Substitutions in a minibinder against a phage gp6-like head-tail connector protein

Target, a phage gp6-like head-tail connector protein from Alphaproteobacteria: MTVNIEKSDHGLTVKLEGRGSLTFFLRTLIRAKFYDDDGLDGLLSPLLNDAIRTTIETLETDESEVESWYSGWVAEYHVDRVRDLVSSSADYLSASPLDQQEMMRAALYPYRPIA

Starting binder, 76 residues: SDSIAAVVELDAADLEHLLRTFVAAFPGSPEMRAFARAARVAIREERERQGPNARRRGYFERWYEYRERREGRRRR

A model of the two together, with the target as the first chain:
Amino acid sequence: MTVNIEKSDHGLTVKLEGRGSLTFFLRTLIRAKFYDDDGLDGLLSPLLNDAIRTTIETLETDESEVESWYSGWVAEYHVDRVRDLVSSSADYLSASPLDQQEMMRAALYPYRPIA
Amino acid sequence: SDSIAAVVELDAADLEHLLRTFVAAFPGSPEMRAFARAARVAIREERERQGPNARRRGYFERWYEYRERREGRRRR
Repeated sequence: MTVNIEKSDHGLTVKLEGRGSLTFFLRTLIRAKFYDDDGLDGLLSPLLNDAIRTTIETLETDESEVESWYSGWVAEYHVDRVRDLVSSSADYLSASPLDQQEMMRAALYPYRPIA
Repeated sequence: SDSIAAVVELDAADLEHLLRTFVAAFPGSPEMRAFARAARVAIREERERQGPNARRRGYFERWYEYRERREGRRRR
């Protein structure tokens, strides 16, 4: 696994090289977002979501495999838990309906909406 | 497909959260040790730079701040 972490102006830059490293990183990002009990901070982090997005996009030649992989991991239990956490938060309750929708989409990313 | 790479940005809190997740999921792996070594140094240095008053902001503060930084880079 090849990883390099350097300072940037406002945080940390993580550089990853190779499909294996990127796949492993993506699995860890998703686990951190949904399966670790960090509450809303991880779920709603724009930087964490951008890291997930960038990693998925870089792996695009195997995108159908990646979708299959994390589609099988998203149980309705985790989606309901996310919705409960977000919808009870102070920021959500004070937001416009449009911002509420965007907030929920951000919290559930990268999983597709469930009817 | 063999020579792909990504560059992502994380703050110290997100990276620490990711490190805790990694250590819990893959204890003792060589990959975990390499990542943890680099991450711990980077987290420590970033928190020293931020100082004792660093705290997480709400969703909209973080989102607008993220957008402003992204737009600022693109305007140059």

The site combines an exposed strand edge with the neighbouring helices. Binder residues 4 to 10 run along that edge, making backbone hydrogen bonds with target Gly18, Leu16, Val14 and Leu12. The binder's first helix covers target Phe24, Phe25, Thr28 and Ala32, its second lies against target Ile5, and its third reaches target Leu44, Pro46 and Met103.

All structures here are predicted, and every binding outcome is computed from them rather than measured. Each candidate is made from and compared with the template, the best design so far. Substituted residues always belong to the binder.

(1) Ile4 goes to Met, Glu9 to Asp and Arg62 to Thr. Ile4 rests on target Arg19, Leu22 and Thr58, Glu9 only grazes the target strand, and Arg62, in the third helix, hydrogen-bonds to target Ser45 and the Asp41 backbone. The predicted direction of binding is downward. Met4 keeps its backbone bond and Asp9 bonds to target Thr13, but Thr62 makes neither of the arginine's bonds. That loss may contribute, although the three effects are not separated.

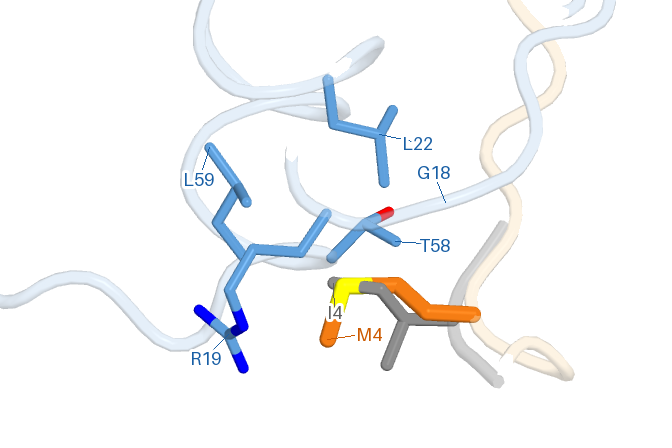
Ile4 to Met near target Arg19, Leu22, Thr58 and Leu59, with the old side chain gray, the new one orange and target residues blue. Each close-up shows one of several predicted models, with close polar atoms joined by dashes; the discussion ignores those that don't recur across predictions.

(2) Val8 goes to Trp. This strand valine sits among target Val14, Phe25, Ala51 and Thr54. If the substitution is applied, binding is predicted to fall sharply. Trp8 retains these neighbours and adds target Leu16, while binder Phe22 shifts from target Phe24 to Phe25. The indole is probably too large to fit without disturbing the surrounding packing.

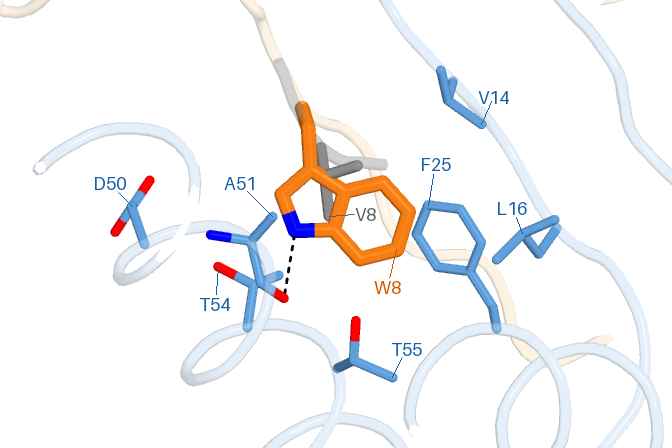
Val8 to Trp among target Val14, Leu16, Phe25, Ala51 and Thr54.

(3) Tyr59 goes to Pro. Near the start of the third helix, the tyrosine touches target Leu44 and Met103, and its backbone bonds to target Asp91. When this substitution is applied, modelled binding strengthens, and the candidate becomes the template. Pro59 settles against target Leu40, Asp41 and Leu44, and binder Phe60 gains both leucines. Proline suits the first turn of a helix and may help position Phe60 on this hydrophobic patch.

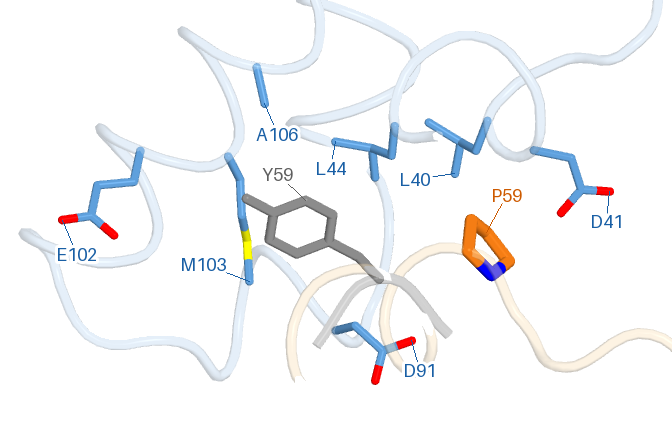
Tyr59 to Pro with target Leu40, Asp41, Leu44, Asp91 and Met103.

(4) Phe26 goes to Val, Ala38 to Thr and Arg56 to Met. Phe26 and Arg56 lie in loops, the first touching target Phe24 and the second forming a salt bridge with target Asp41. Ala38, in the second helix, meets target Ile5. With these substitutions, the binder's predicted hold loosens greatly. Thr38 still meets target Ile5, but Val26 and Met56 have no stable partner. Losing an aromatic contact and a charge pair together is a plausible cause.

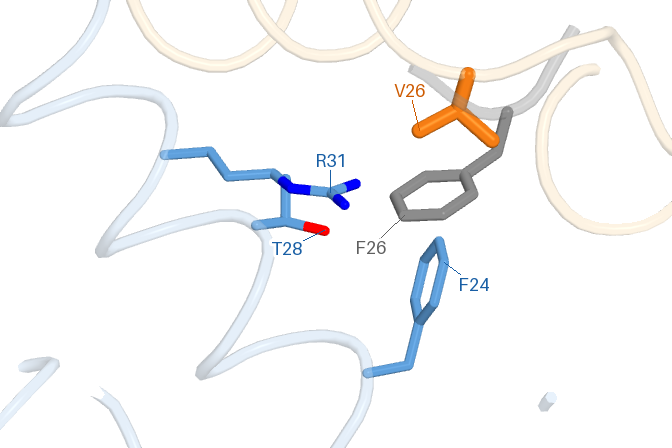
Phe26 to Val beside target Phe24, Thr28 and Arg31.

(5) Ser1 goes to Trp, Ala39 to Trp and Tyr64 to Lys. The terminal serine brushes target Arg19, Ala39 in the second helix brushes target Ile5, and Tyr64 in the third lies on target Met103. The computed direction of binding is steeply downward. Trp1 and Lys64 make no lasting contact, while Trp39 takes up target Ile5 and binder Ala42 loses it. Crowding there or the lost methionine contact could be responsible.

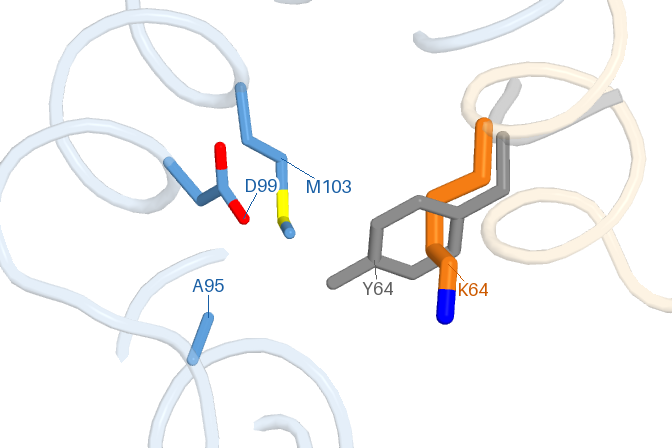
Tyr64 to Lys near target Ala95, Asp99 and Met103.

(6) Phe60 goes to Ser. From the third helix, the ring contacts target Leu40, Leu44, Ser89, Asp91, Tyr92 and Met103. If serine takes its place, binding is expected to go down. Ser60 retains only target Asp91, and binder Tyr64 leaves target Met103. A small polar side chain apparently cannot fill this largely hydrophobic pocket.

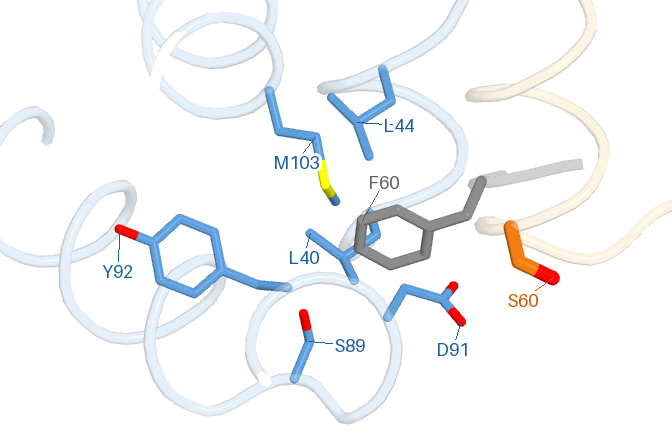
Phe60 to Ser among target Leu40, Leu44, Asp91, Tyr92 and Met103.

(7) Ala5 goes to Ile, Ala12 to Leu and Ala13 to Tyr. On the strand, Ala5 touches target Glu17. In the first helix, Ala12 scarcely reaches target Leu12 and Ala13 has no regular partner. When all three are applied, predicted binding strengthens, and they join Pro59 in the template. Ile5 adds target Lys15, binder Leu12 remains peripheral, and Tyr13 lies against target Asp38 and Asp41, hydrogen-bonding to Asp38. Tyrosine offers acidic residues both a donor and a broad surface, but this candidate does not isolate its contribution.

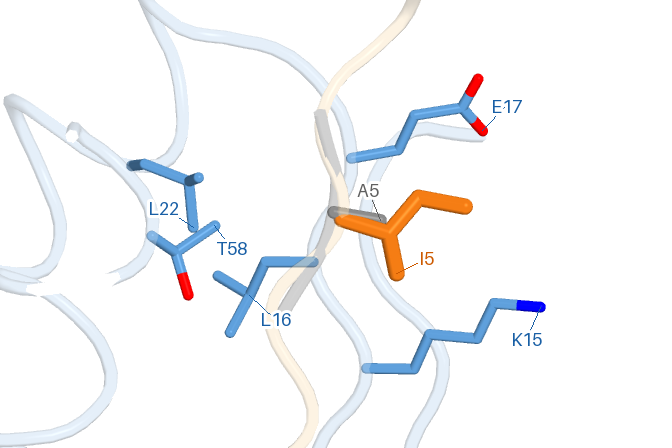
Ala5 to Ile beside target Lys15, Leu16 and Glu17.

(8) Phe26 goes to Ile. In this template the loop phenylalanine covers target Phe24, Arg27 and Thr28. With isoleucine, the modelled hold on the target loosens. Ile26 reaches only target Phe24, and binder Thr21 loses its hydrogen bond to target Asp36. Hydrophobicity alone seems insufficient: the ring spans a surface that neither isoleucine nor the earlier valine covers.

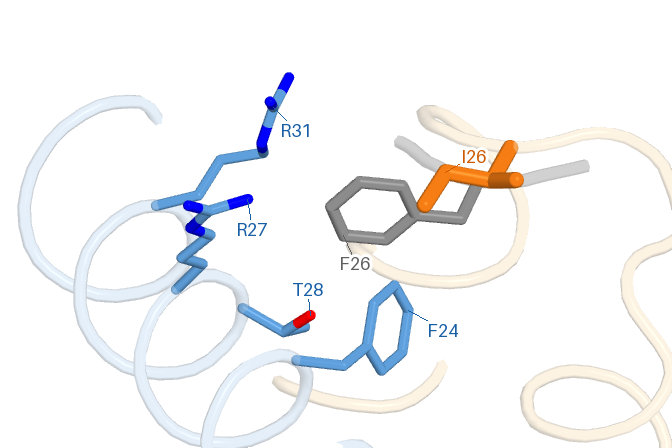
Phe26 to Ile with target Phe24, Arg27, Thr28 and Arg31.

(9) Arg57 goes to Lys. The arginine sits in the loop before the third helix, in marginal contact with target Asp41. Predicted binding moves in neither direction, and the template is retained. Lys57 has no consistent contact, so exchanging one positive side chain for another probably matters little here.

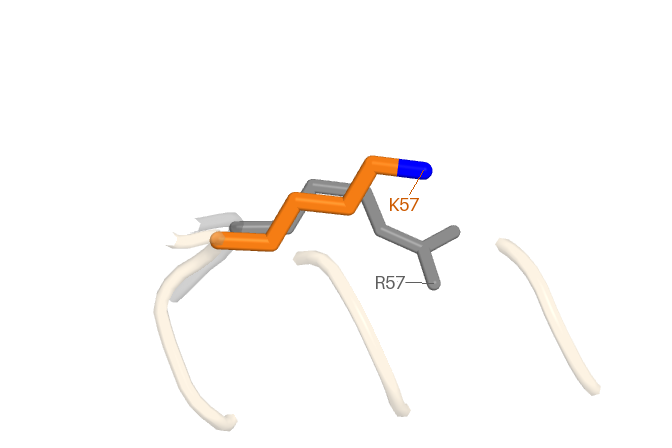
Arg57 to Lys, with no target residue near enough to be drawn.

(10) Glu9 goes to Asp, Leu10 to Phe and Asp14 to Asn. On the strand, Glu9 hydrogen-bonds to target Ser8 and Thr13, and Leu10 pairs with the backbone of target Leu12. Asp14, in the first helix, bonds to target Ser45. If these substitutions are applied, computed binding drops markedly. Asp9 keeps only the Thr13 bond, and Phe10 presses against target Val14, Phe25, Leu29 and Ala51. Target Ser45 bonds to Asn14 but loses binder Arg62. The added ring may overfill the interface, or the altered polar contacts may be costly.

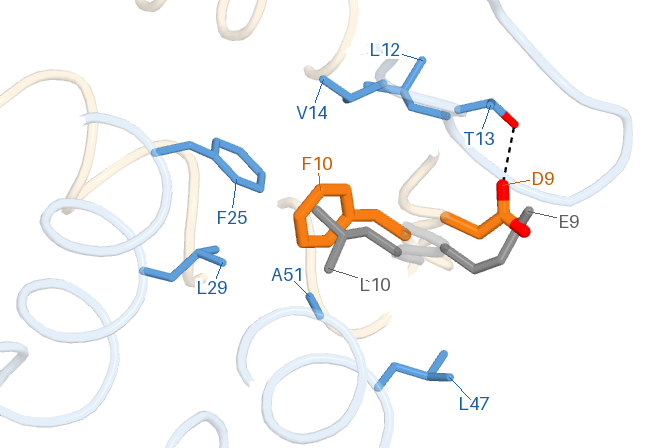
Leu10 to Phe and Glu9 to Asp near target Leu12, Thr13, Val14, Phe25 and Leu29.

(11) Ile5 goes back to Ala. The isoleucine lies across target Lys15 and Glu17. When alanine is restored, binding is expected to persist about unchanged, and the template keeps Ile5. Ala5 touches only target Glu17, whose hydrogen bond to binder Ser3 disappears. The gain in candidate 7 therefore probably comes from its other substitutions, with the contacts pointing to Tyr13.

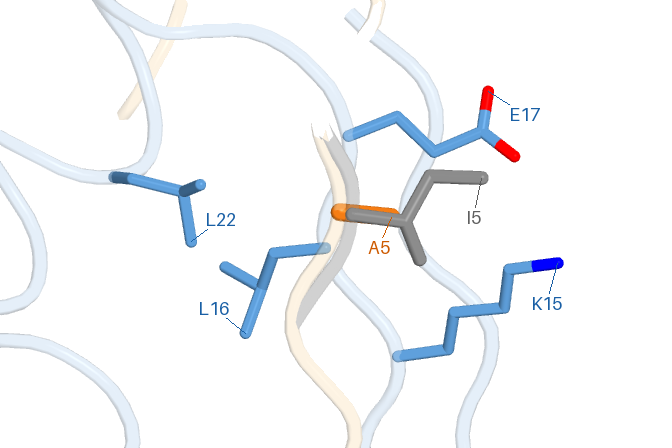
Ile5 to Ala with target Lys15, Leu16, Glu17 and Leu22.

(12) Ile5 goes to Lys, placing a charge where the strand meets target Lys15 and Glu17. With lysine, the predicted hold is essentially unchanged, and the template stands. Lys5 touches target Glu17 without forming a salt bridge. This part of the strand seems to rely on backbone pairing more than on the side chain at position 5.

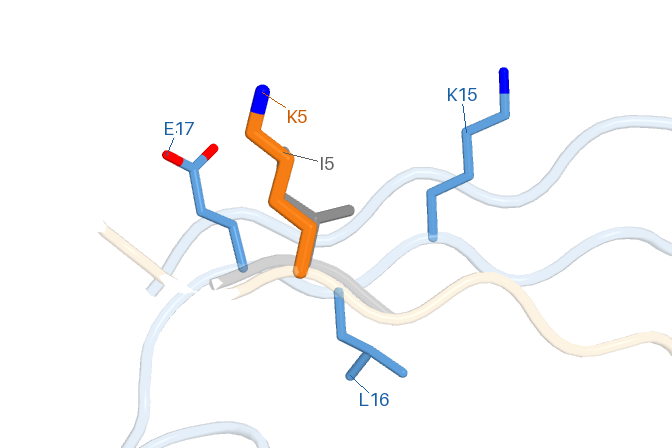
Ile5 to Lys beside target Lys15, Leu16 and Glu17.

(13) Ala6 goes to Tyr, Phe26 to Trp and Pro59 to Tyr. The strand alanine faces target Leu22 and Thr58, Phe26 covers target Phe24, Arg27 and Thr28, and Pro59 meets target Leu40, Asp41 and Leu44. The modelled direction of binding is strongly downward. Tyr6 inserts among target Leu16, Leu22, Phe25 and Thr55, Trp26 bonds to target Thr28, and Tyr59 to target Asp41 and Asp91. Binder Ile4, however, loses target Arg19 and Thr58. Tyr6 may displace the strand's beginning despite its new contacts, and Tyr59 reverses a substitution favored on its own.

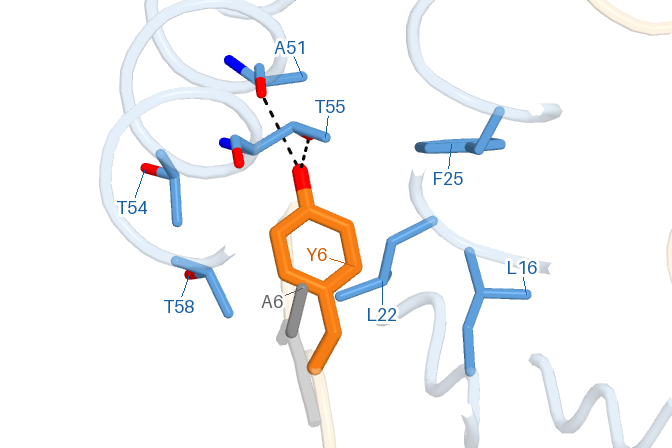
Ala6 to Tyr among target Leu16, Leu22, Phe25, Thr55 and Thr58.

(14) Val8 goes to Trp, Pro59 to Tyr and Trp63 to Val. Val8 contacts target Phe25, Ala51 and Thr54. In the third helix, Pro59 contacts target Leu40, Asp41 and Leu44, and Trp63 covers target Asp99, Glu102 and Met103. If all three are applied, binding is predicted to go down. Trp8 gains a hydrogen bond to target Thr55, Tyr59 gives up target Leu40 and Asp41, and Val63 merely skims target Pro46. The first two substitutions are already disfavored and probably contribute. The contacts do not explain why the decline is milder than with Trp8 alone in the starting binder.

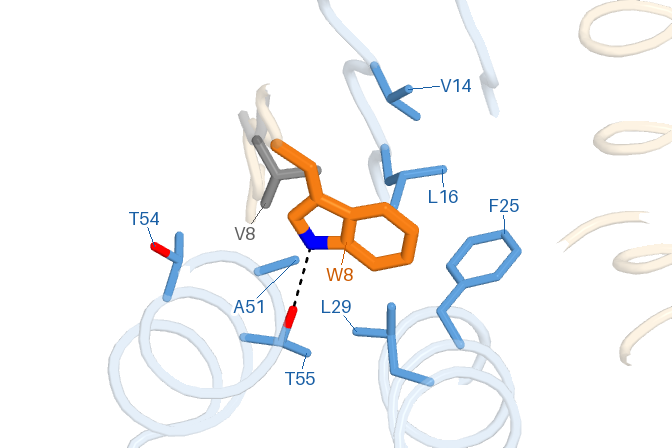
Val8 to Trp with target Val14, Leu16, Phe25, Leu29 and Thr55.

(15) Glu31 goes to His. The glutamate, early in the second helix, leans on target Phe24. When histidine is introduced, computed binding stays about level, and the template is kept. His31 holds the same partner. Binder Met32 gains target Phe24 and Phe25 while binder Phe22 loses target Thr28, adjustments that may be minor or may cancel.

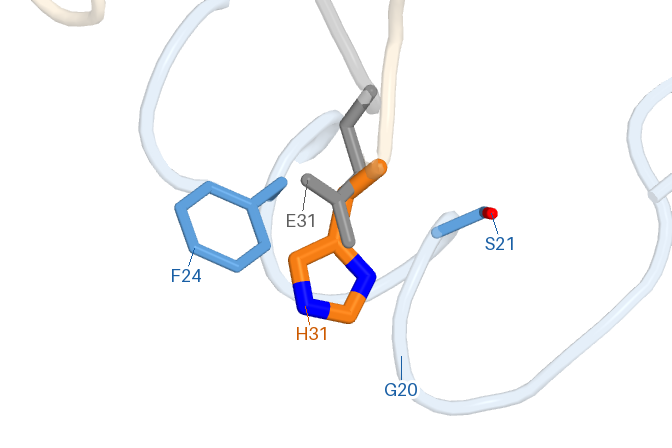
Glu31 to His near target Gly20, Ser21 and Phe24.

(16) Leu10 goes to Asp, Phe22 to Asn and Arg49 to Glu. Leu10 pairs with the backbone of target Leu12, Phe22 in the first helix rests on target Phe24 and Thr28, and Arg49 in the second lies near the like-charged target Lys7. With these substitutions, the predicted hold loosens substantially. Glu49 forms a salt bridge with target Lys7, but Asn22 gives up target Phe24 while bonding to the Thr28 backbone, and Asp10 disengages. Binder Ile4 loses its backbone bond to target Gly18, and binder Ile5 now pairs with target Val14. The strand appears to slip out of register, perhaps because aspartate is poorly tolerated in hydrophobic surroundings.

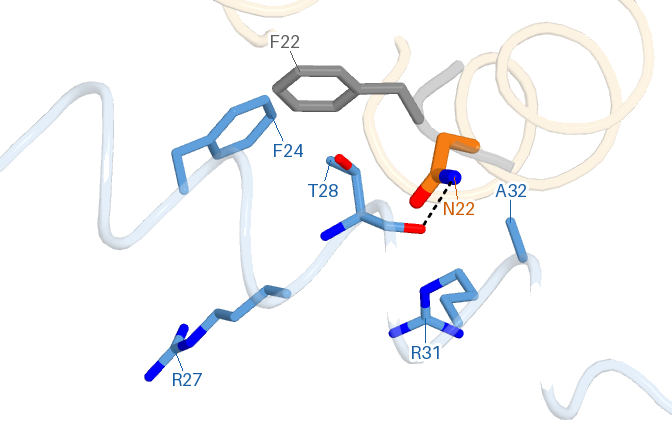
Phe22 to Asn beside target Phe24, Thr28 and Arg31.

(17) Ile4 goes to Gln. Just before the strand, the isoleucine pairs with the backbone of target Gly18 and touches target Arg19, Leu22, Thr58 and Leu59. Predicted binding shows no clear shift, and the template remains. Gln4 loses the packing but preserves the backbone bond, suggesting that the side chain contributes little.

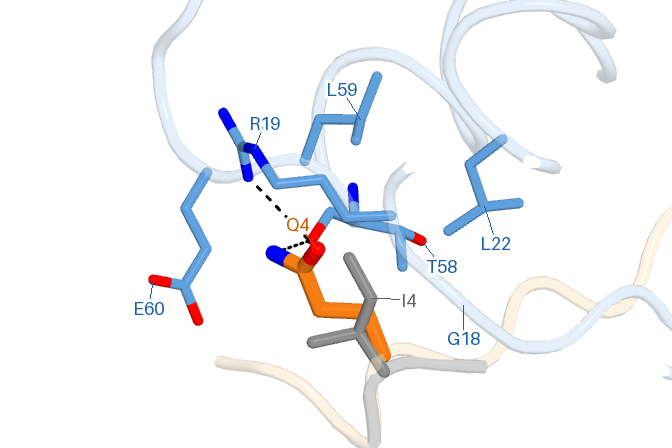
Ile4 to Gln with target Gly18, Arg19, Leu22, Thr58 and Leu59.

The best design overall is candidate 7, carrying Ala5 to Ile, Ala12 to Leu, Ala13 to Tyr and Tyr59 to Pro. Its interface is modelled with confidence, and its predicted binding is far better than that of the starting binder.

Final binder: SDSIIAVVELDLYDLEHLLRTFVAAFPGSPEMRAFARAARVAIREERERQGPNARRRGPFERWYEYRERREGRRRR

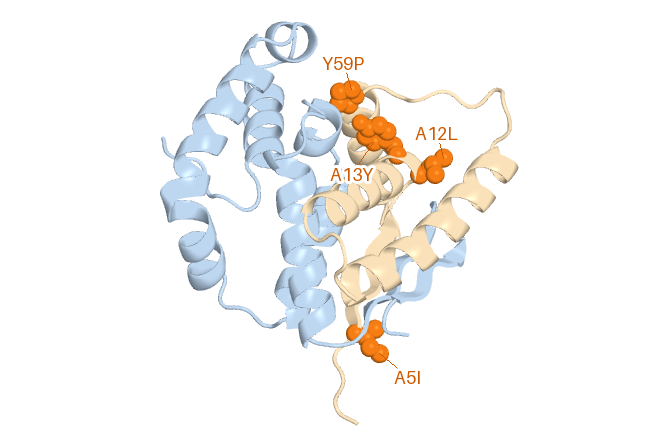
The final complex, with the target pale blue, the binder pale orange and side chains that differ from the start shown as orange spheres.

The predictions favor a binder whose residues 4, 6, 8 and 10 pair through the backbone with the target's strand edge. Val8 is preferred to tryptophan, and combined substitutions suggest keeping Ala6 small and Leu10 aliphatic. Two binder rings support the interface: Phe26 over target Phe24, and Phe60 among target Leu40, Leu44 and Met103, with Pro59 preferred to tyrosine beside it. Less direct evidence supports binder Tyr13 against target Asp38, and aromatic residues at binder positions 22, 63 and 64. Binder positions 4, 5, 31 and 57 tolerate the single substitutions tried. The predictions disfavor bulky or charged side chains on the strand's buried face and smaller replacements for the interface rings, even in candidates that gain hydrogen bonds or a salt bridge.